How can a small helical protein cover a greasy patch while accommodating the carboxylates around its rim? That was the problem posed by this site on an HD domain-containing protein, where leucine, methionine and aromatic side chains lay close to acidic ones.

The target was: MNNEKNISRFEAELAKIQRPGMDKLMEYIKKSDFYTAPASTKYHLSTPGGLLQHSLNVLDALRGLLLWNQNESRWEYLAAGKVVDTIPDESVTIMALLHDICKTYFYGTSTRNVKNEQTGRWEKMPFYTVNDRMPLGHGPKSAMIIKQYTSLTNQEMYAIWHHMGFNGDRDNDAAVGQSIEQYPAVLALQTADMMASRFMESEQENRELFTDHPAPDTAGEWADAPVTGEPDFQEAPSLMEGA

The starting 66-residue minibinder was: MSFADMSKEELIRRVKEAQEKMPESARPYGSYDEAQIRSMSKRELVQAYFKQLFLMFLDYFEKYRR

Modelled complex:
């Protein structure tokens, strides 16, 4: 992991955005734990700097799903053989890099006893816990945090708000589907987020898992809160039927 | 469940199956010939597969925007 390089890239990408309030949003991010937080407590990028790395992975994935129009300096969505919607480059950047800002001040650390295989002695080892101080759900929380400092277009807001995707609840899934029909960005961000978490970061986590072994302790192995971003890693049933 | 655990051969099969199911309107943007598929890394195959699913799903939702 190269967190200094990741911070530089993240800040360079956001510096291109000229919206009123971006300077204050950047102050929030820099004062927060955004650059040190994990992406999750257990599975993908559950290490320091994982949230930042995940956000950059989503940007790369999202850019890969869209078509760049060089003449218009914008991204385009294709369906039925035609351009059906467009999105500015700054919107792609905001949606990808800020969709998980809900995870600032969200994780805490605790300790558990782990047996050192080399010495046979029990040692205190850190692990992540959840401390949700703003329990709105991840998507709505991210949108609300951003809107405290700067504006979001409807396209950006709906994509961030619904980035957790379909979850099997009838009312949630209806709202997600209707939002995708209105703004393809909702589907694009969900897809990019799934691609990042299910592939790009699983390679990284497989390497990390071989260096961290759980050990018996008094708190049990999983003191984590049940909340992560992973419930939406499944695609909608209609997508799978269409494929 | 993880695409990182799939073999390259399984990923190739998935890309080929997806492009056979693609609507004609999406095929110019999400179809690959045999030489292209065989030259792709696992990462490139996963990216191609997700783009294929994205294009198919967009095509589906475009029908319902009207």
């Amino acid at each position: 992991m190269n967190n200094e390089k990741n911070i530089s890239r993240f800040e360079a990408e956001l510096a291109k955005i000229q919206r009123p309030g971006m300077d204050k949003l950047m102050e929030y991010i820099k004062k927060s734990d955004f650059y040190t937080a994990p992406a999750s407590t257990k599975y993908h990028l559950s290490t320091p700097g994982g949230l930042l790395q995940h956000s950059l992975n989503v940007l790369d994935a999202l850019r890969g799903l869209l078509l760049w129009n060089q003449n218009e300096s914008r991204w385009e969505y294709l369906a039925a053989g035609k351009v059906v919607d467009t999105i500015p480059d700054e919107s792609v950047t905001i949606m990808a890099l800020l969709h998980d800002i809900c995870k600032t001040y969200f994780y805490g650390t605790s300790t558990r006893n782990v047996k050192n295989e080399q010495t046979g002695r029990w040692e205190k080892m850190p692990f992540y816990t959840v401390n949700d101080r703003m329990p709105l759900g991840h998507g709505p929380k991210s949108a609300m945090i951003i809107k405290q400092y700067t504006s979001l277009t409807n396209q950006e807001m709906y994509a961030i708000w619904h980035h957790m995707g379909f979850n099997g609840d009838r009312d949630n899934d209806a709202a997600v589907g209707q939002s995708i029909e209105q703004y393809p960005a909702v589907l694009a961000l969900q897809t990019a987020d799934m691609m990042a978490s299910r592939f790009m970061e699983s390679e990284q986590e497989n390497r990390e898992l071989f260096t961290d072994h759980p050990a018996p302790d008094t708190a049990g192995e999983w003191a984590d809160a049940p909340v992560t971003g992973e419930p939406d890693f499944q695609e909608a049933p209609s997508l799978m039927e269409g494929a | 469940m993880s695409f990182a655990d799939m073999s390259k051969e399984e990923l190739i099969r998935r890309v080929k199956e997806a492009q056979e199911k693609m609507p004609e309107s999406a095929r110019p943007y999400g179809s690959y010939d045999e030489a292209q598929i065989r030259s792709m890394s696992k990462r490139e195959l996963v990216q191609a597969y997700f783009k294929q699913l994205f294009l198919m799903f967009l095509d589906y939702f475009e029908k319902y925007r009207r």

All structures and binding effects were predicted by computation, and none was measured. The binder met the target mainly through its third helix, and each round mutated the running best, initially the starting design. Residues named as contacts are the target's unless marked as the binder's.

The first round changed arginine 43 to proline and aspartate 59 to glutamate, both in the third helix. The arginine had rested on Phe199 and formed a salt bridge with Glu203, while the aspartate hydrogen-bonded to the Ala80 backbone. Predicted binding was essentially unchanged, so the start stayed. In a shifted pose, proline still met Phe199, and glutamate kept the hydrogen bond and reached Ala79. The salt bridge seemed dispensable, at least in this pairing.

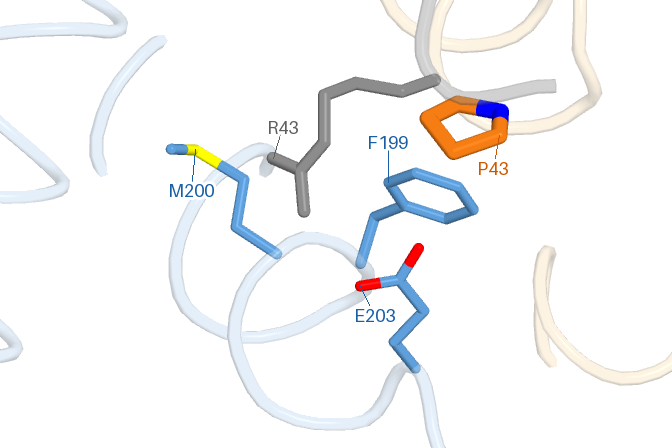
Arginine 43 to proline is shown near Phe199 and Glu203, with the old side chain gray, the new one orange and target residues blue. Throughout, dashed lines are the polar contacts of just the one model drawn; the discussion ignores those that don't recur across predictions.

Next came lysine 51 to isoleucine, at a mid-helix position lying against Leu65. Predicted affinity was far lower, and the variant could not be placed reliably. Perhaps a short, branched side chain could not replace lysine's flexible reach or its charge.

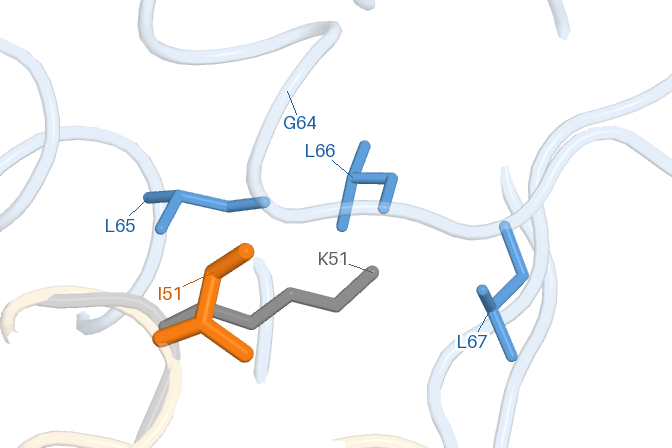
Lysine 51 to isoleucine is overlaid on the earlier pose beside target Leu65 and Leu67.

Round three changed arginine 65 to glutamate in the binder's tail, where arginine touched Glu181 and hydrogen-bonded to its backbone. Predicted binding was reduced, with no dependable pose. Repulsion from the acidic Glu181 and nearby Asp85 was a plausible cause.

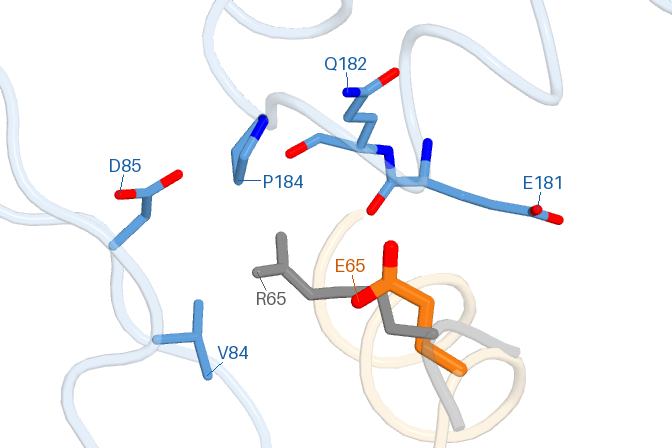
Arginine 65 to glutamate is overlaid on the earlier pose near target Asp85 and Glu181.

Round four paired phenylalanine 50 to leucine with leucine 53 to phenylalanine. Within the helix, the original ring had covered Met194 and Met195, while the leucine only grazed Leu239. The pair was expected to hurt badly, and its placement was uncertain. Methionines pack well against aromatic faces, so losing that ring may have mattered, though neither mutation was tested alone.

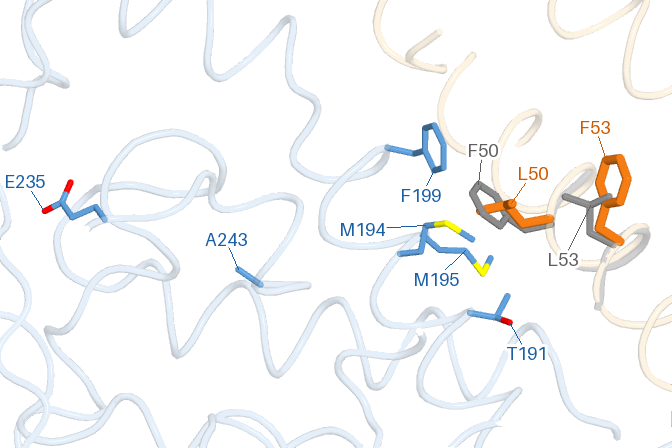
Phenylalanine 50 to leucine and leucine 53 to phenylalanine appear with target Met194, Met195 and Phe199.

Round five combined phenylalanine 50 to isoleucine with arginine 65 to leucine, altering the partners of those methionines and of Glu181. Predicted binding was greatly reduced. No trustworthy pose emerged, and the missing ring, the missing hydrogen bond or both could have been responsible.

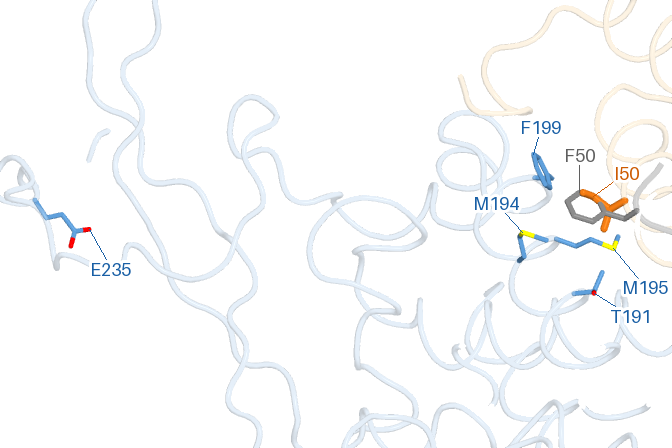
Phenylalanine 50 to isoleucine appears with target Thr191, Met194 and Met195.

Round six changed phenylalanine 54 to tyrosine. This helix position sat in a largely nonpolar pocket of Leu65, Leu66, Tyr77, Leu187, Ala188 and Thr191. Predicted affinity was about the same, and the mutation was left behind. Tyrosine lost Leu66 and Tyr77 but kept the rest, suggesting that the pocket tolerated a hydroxyl without rewarding it.

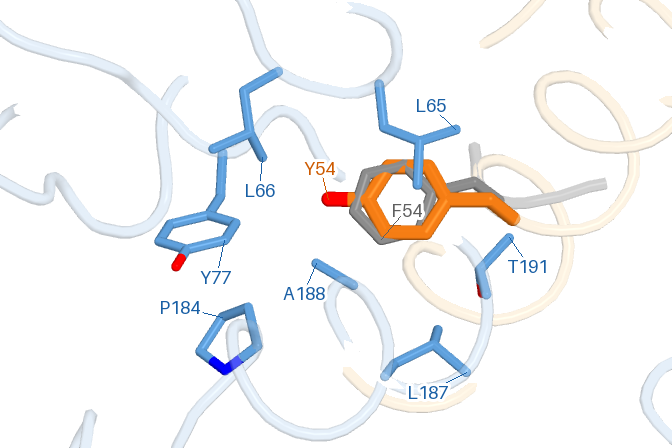
Phenylalanine 54 to tyrosine is shown among target Leu65, Tyr77, Leu187 and Thr191.

Round seven joined phenylalanine 54 to methionine, in that pocket, with phenylalanine 61 to leucine, two turns along against Ile180. Predicted affinity was much lower, and the pose was unresolved. Flat rings probably filled these sites better, although the two effects could not be separated.

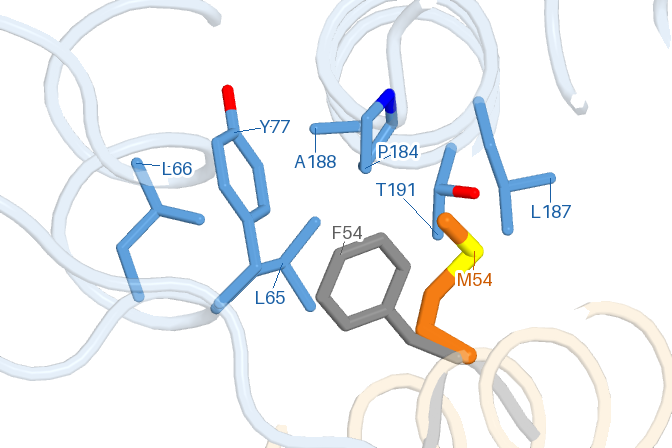
Phenylalanine 54 to methionine is overlaid on the earlier pose among target Leu65, Tyr77 and Leu187.

Round eight changed aspartate 5 to threonine, in a loop position without lasting target contact, and arginine 43 to asparagine, beside Phe199 and Glu203. Predicted binding hardly moved, leaving the start as the running best. The pose shifted and asparagine merely brushed Phe199 and Met200, again suggesting that the salt bridge contributed little.

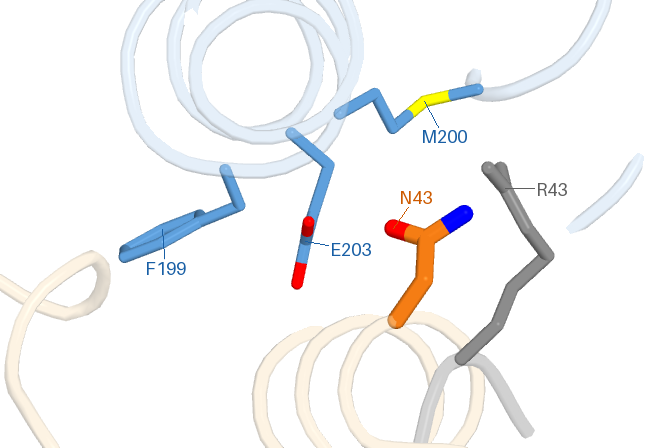
Arginine 43 to asparagine appears with target Phe199, Met200 and Glu203.

Round nine changed phenylalanine 57 to arginine, where the helix had leaned on Leu187, Ser238 and Leu239. Predicted binding was improved, and this became the running best. In an adjusted pose, arginine kept Leu187 and met Phe233. Its hydrocarbon stem may have preserved packing while its charge suited a generally acidic region, though no salt bridge appeared.

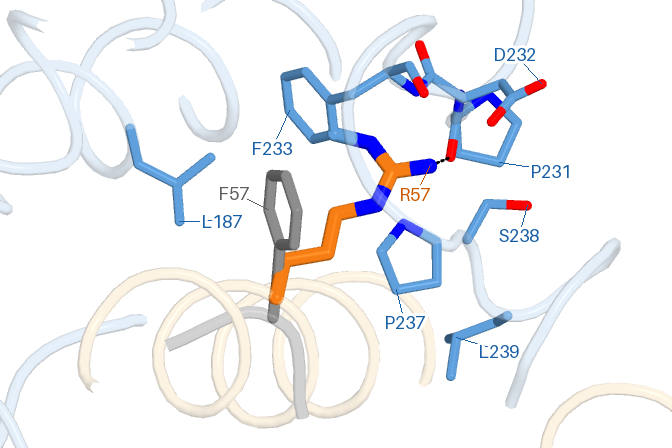
Phenylalanine 57 to arginine is shown with target Leu187, Asp232, Phe233 and Leu239.

On that background came glutamate 62 to leucine, late in the helix against Ala79 and Val84. Predicted affinity was higher, and the mutation was kept. The binder shifted, leucine touched Val84 and Glu181, and binder Phe61 gained Phe166. A nonpolar side chain probably suited the valine while removing negative charge near Glu181.

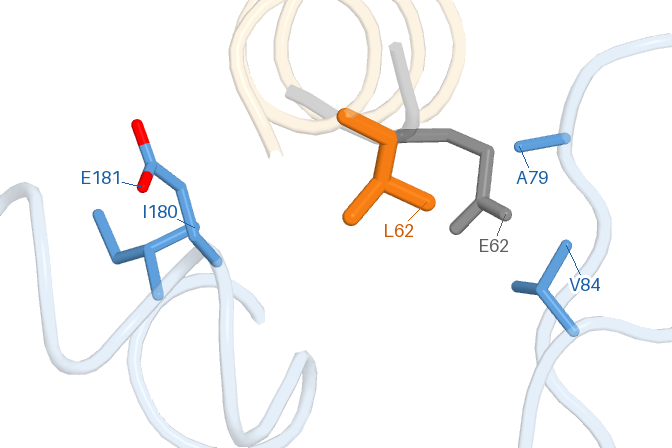
Glutamate 62 to leucine appears with target Ala79, Val84 and Glu181.

Round eleven paired alanine 26 to valine with tyrosine 64 to arginine. The loop alanine had no persistent contact, and the tyrosine, at the helix end, skimmed Glu181. The pair was expected to help, and both were carried forward. As the pose moved, arginine formed a salt bridge with Glu181 and valine met Ala79. Binder Ser25 and Tyr29 gained hydrogen bonds to the backbones of Ala80 and Gly81, respectively, although the helix lost some packing. Charge pairing, a better-seated loop or both could have explained the gain.

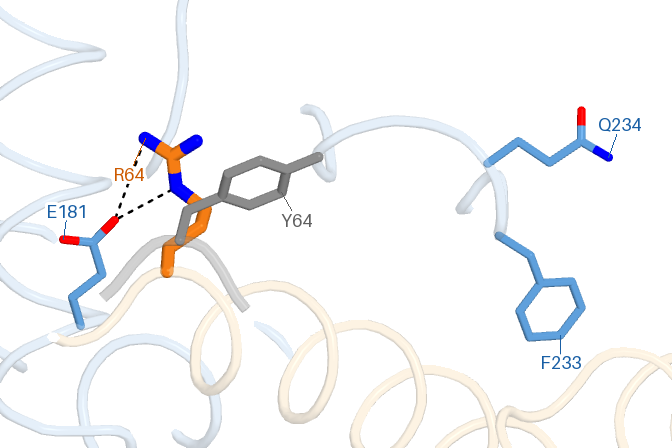
Tyrosine 64 to arginine is shown with target Glu181, Phe233 and Gln234.

Round twelve combined tyrosine 29 to isoleucine with phenylalanine 54 to arginine. The loop tyrosine had touched Leu78 and Ala79 and bonded to Gly81, while the phenylalanine filled its pocket. Predicted binding was sharply reduced, without a credible pose. Burying a charge among nonpolar residues was a likely cost, but the loop mutation may have contributed.

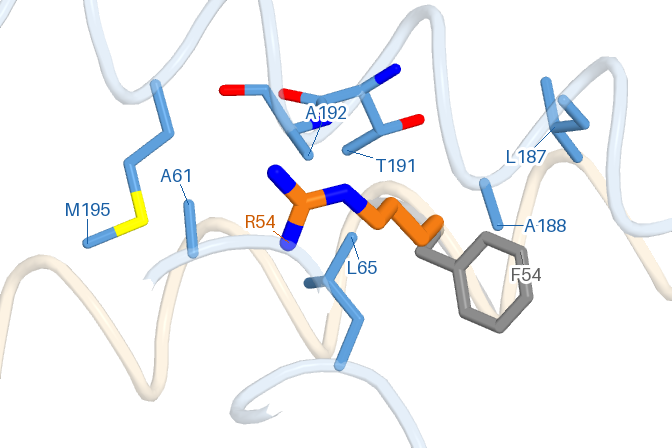
Phenylalanine 54 to arginine is overlaid on the earlier pose among target Leu65, Leu187 and Ala188.

Round thirteen changed phenylalanine 50 to tryptophan, over Met194 and Met195. Predicted binding was effectively unchanged, so phenylalanine stayed. The larger ring added Thr191 and Pro231, but the pose shifted and binder Val26 lost Ala79. There seemed to be room for a bigger aromatic group, with no net benefit.

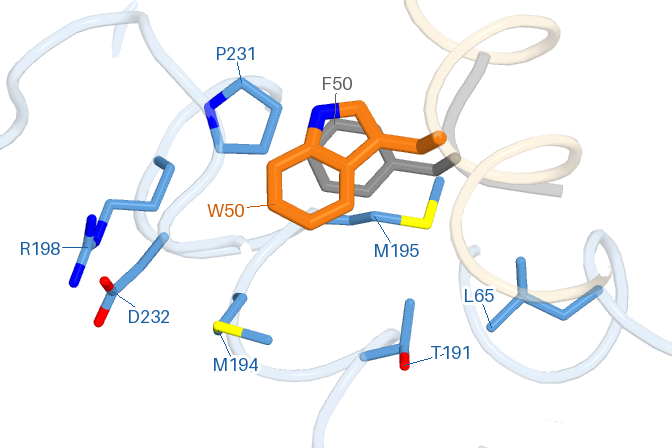
Phenylalanine 50 to tryptophan appears with target Thr191, Met194, Met195 and Pro231.

Then came phenylalanine 61 to methionine, where the ring lay against Phe166, Ile180 and Glu181. Predicted affinity was lower. Methionine retained the latter two and reached Gly177 but lost Phe166, hinting that contact between the rings was valuable.

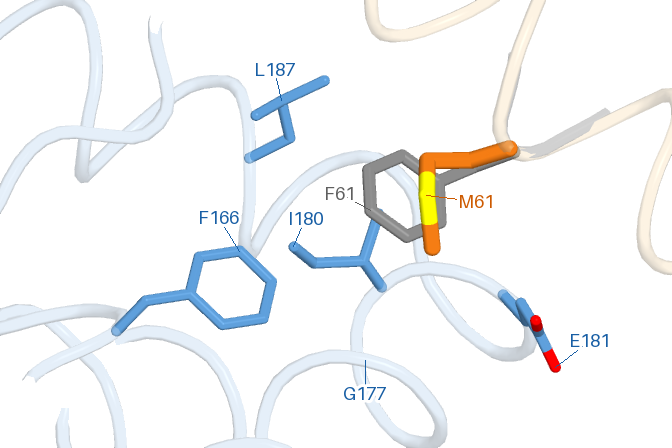
Phenylalanine 61 to methionine is shown with target Phe166, Gly177, Ile180 and Glu181.

Round fifteen paired glutamine 52 to leucine with arginine 65 to tyrosine. The helix glutamine had no regular partner, whereas the arginine by now formed a salt bridge with Asp85 and bonded to the backbones of Glu181 and Gln182. Together they were expected to hurt severely. Leucine scarcely reached Phe233, and tyrosine touched and hydrogen-bonded to Glu181 but lost the salt bridge and backbone bonds. That loss seemed the likelier cause, though it was not isolated.

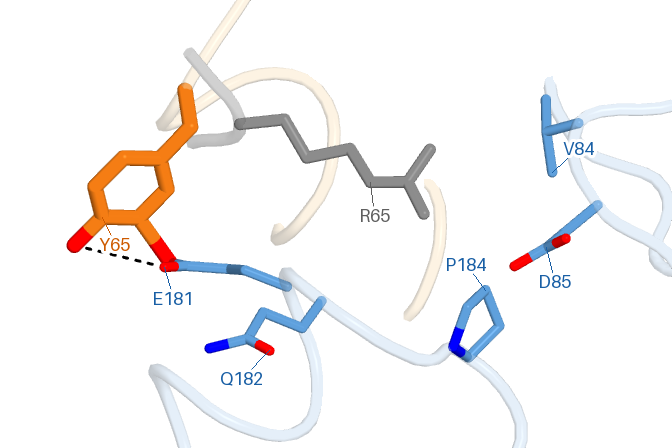
Arginine 65 to tyrosine appears with target Asp85, Glu181 and Gln182.

Round sixteen changed phenylalanine 61 to arginine, again beside Phe166, Ile180 and Glu181. Predicted binding was reduced. In a shifted pose, arginine kept Ile180 and made a salt bridge with Glu181 but, like methionine, lost Phe166. The charge pair apparently could not repay the aromatic packing.

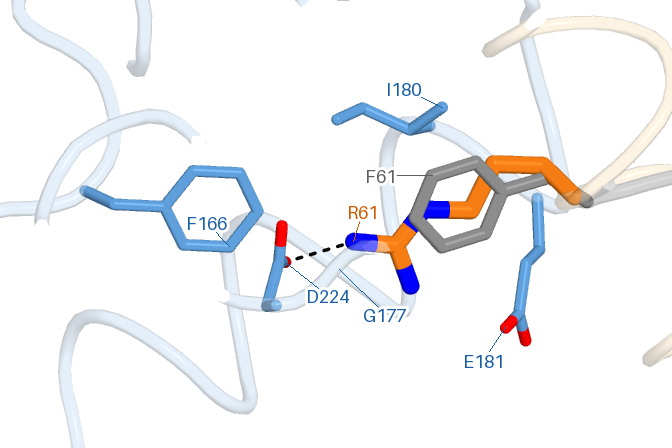
Phenylalanine 61 to arginine is shown near target Phe166, Ile180 and Glu181, with the old binder overlaid on the new pose.

Round seventeen changed valine 26 to methionine, in the loop touching Ala79. Predicted affinity was similar, and valine stayed. Although the pose moved, methionine still met only Ala79, so its extra length seemed to offer little.

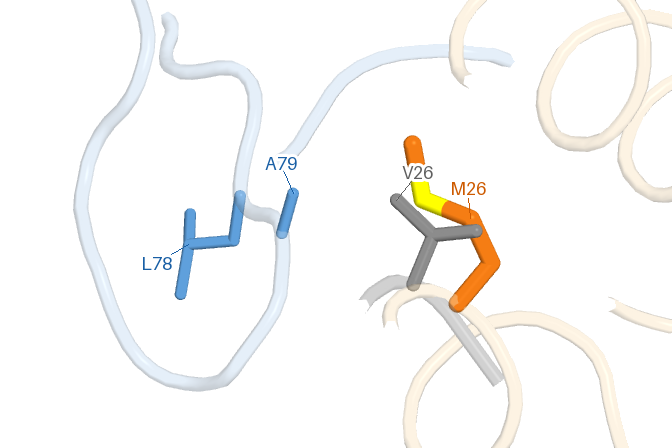
Valine 26 to methionine appears with target Leu78 and Ala79.

The overall best was therefore the design from round eleven, with predicted binding greatly improved over the start. It carried alanine 26 to valine, phenylalanine 57 to arginine, glutamate 62 to leucine and tyrosine 64 to arginine.

Its sequence was: MSFADMSKEELIRRVKEAQEKMPESVRPYGSYDEAQIRSMSKRELVQAYFKQLFLMRLDYFLKRRR

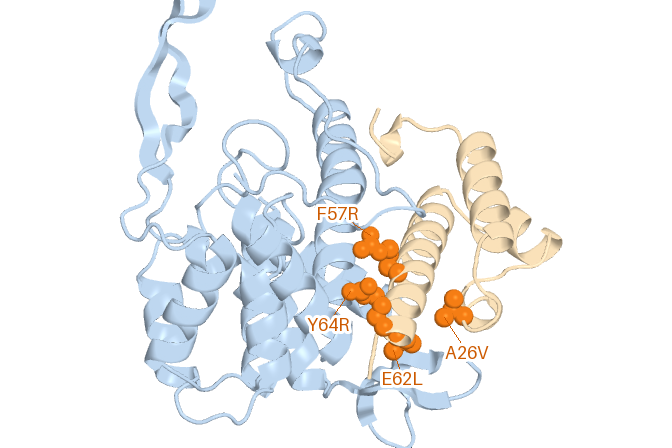
The final complex is shown with the target pale blue, the binder pale orange and side chains that differ from the start as orange spheres.

What, then, did this target want? The predictions favored an aromatic stripe along the binder's third helix: Phe50 or tryptophan over target Met194 and Met195, Phe54 or tyrosine between target Leu65 and Leu187, and Phe61 against target Phe166. Beside that stripe they favored binder Lys51, Arg57 and a nonpolar Leu62. At the target's acidic Asp85 and Glu181 they favored binder Arg65, along with Arg64, whose benefit was seen only together with Val26 in the loop. Binder position 43 appeared tolerant.

The predictions argued against trading the stripe's rings for aliphatic or charged side chains, putting isoleucine at 51, or giving up the positive charge at 65, although several of these warnings rested on paired mutations. Overall, they favored rings on the greasy patch and positive charge at its acidic rim.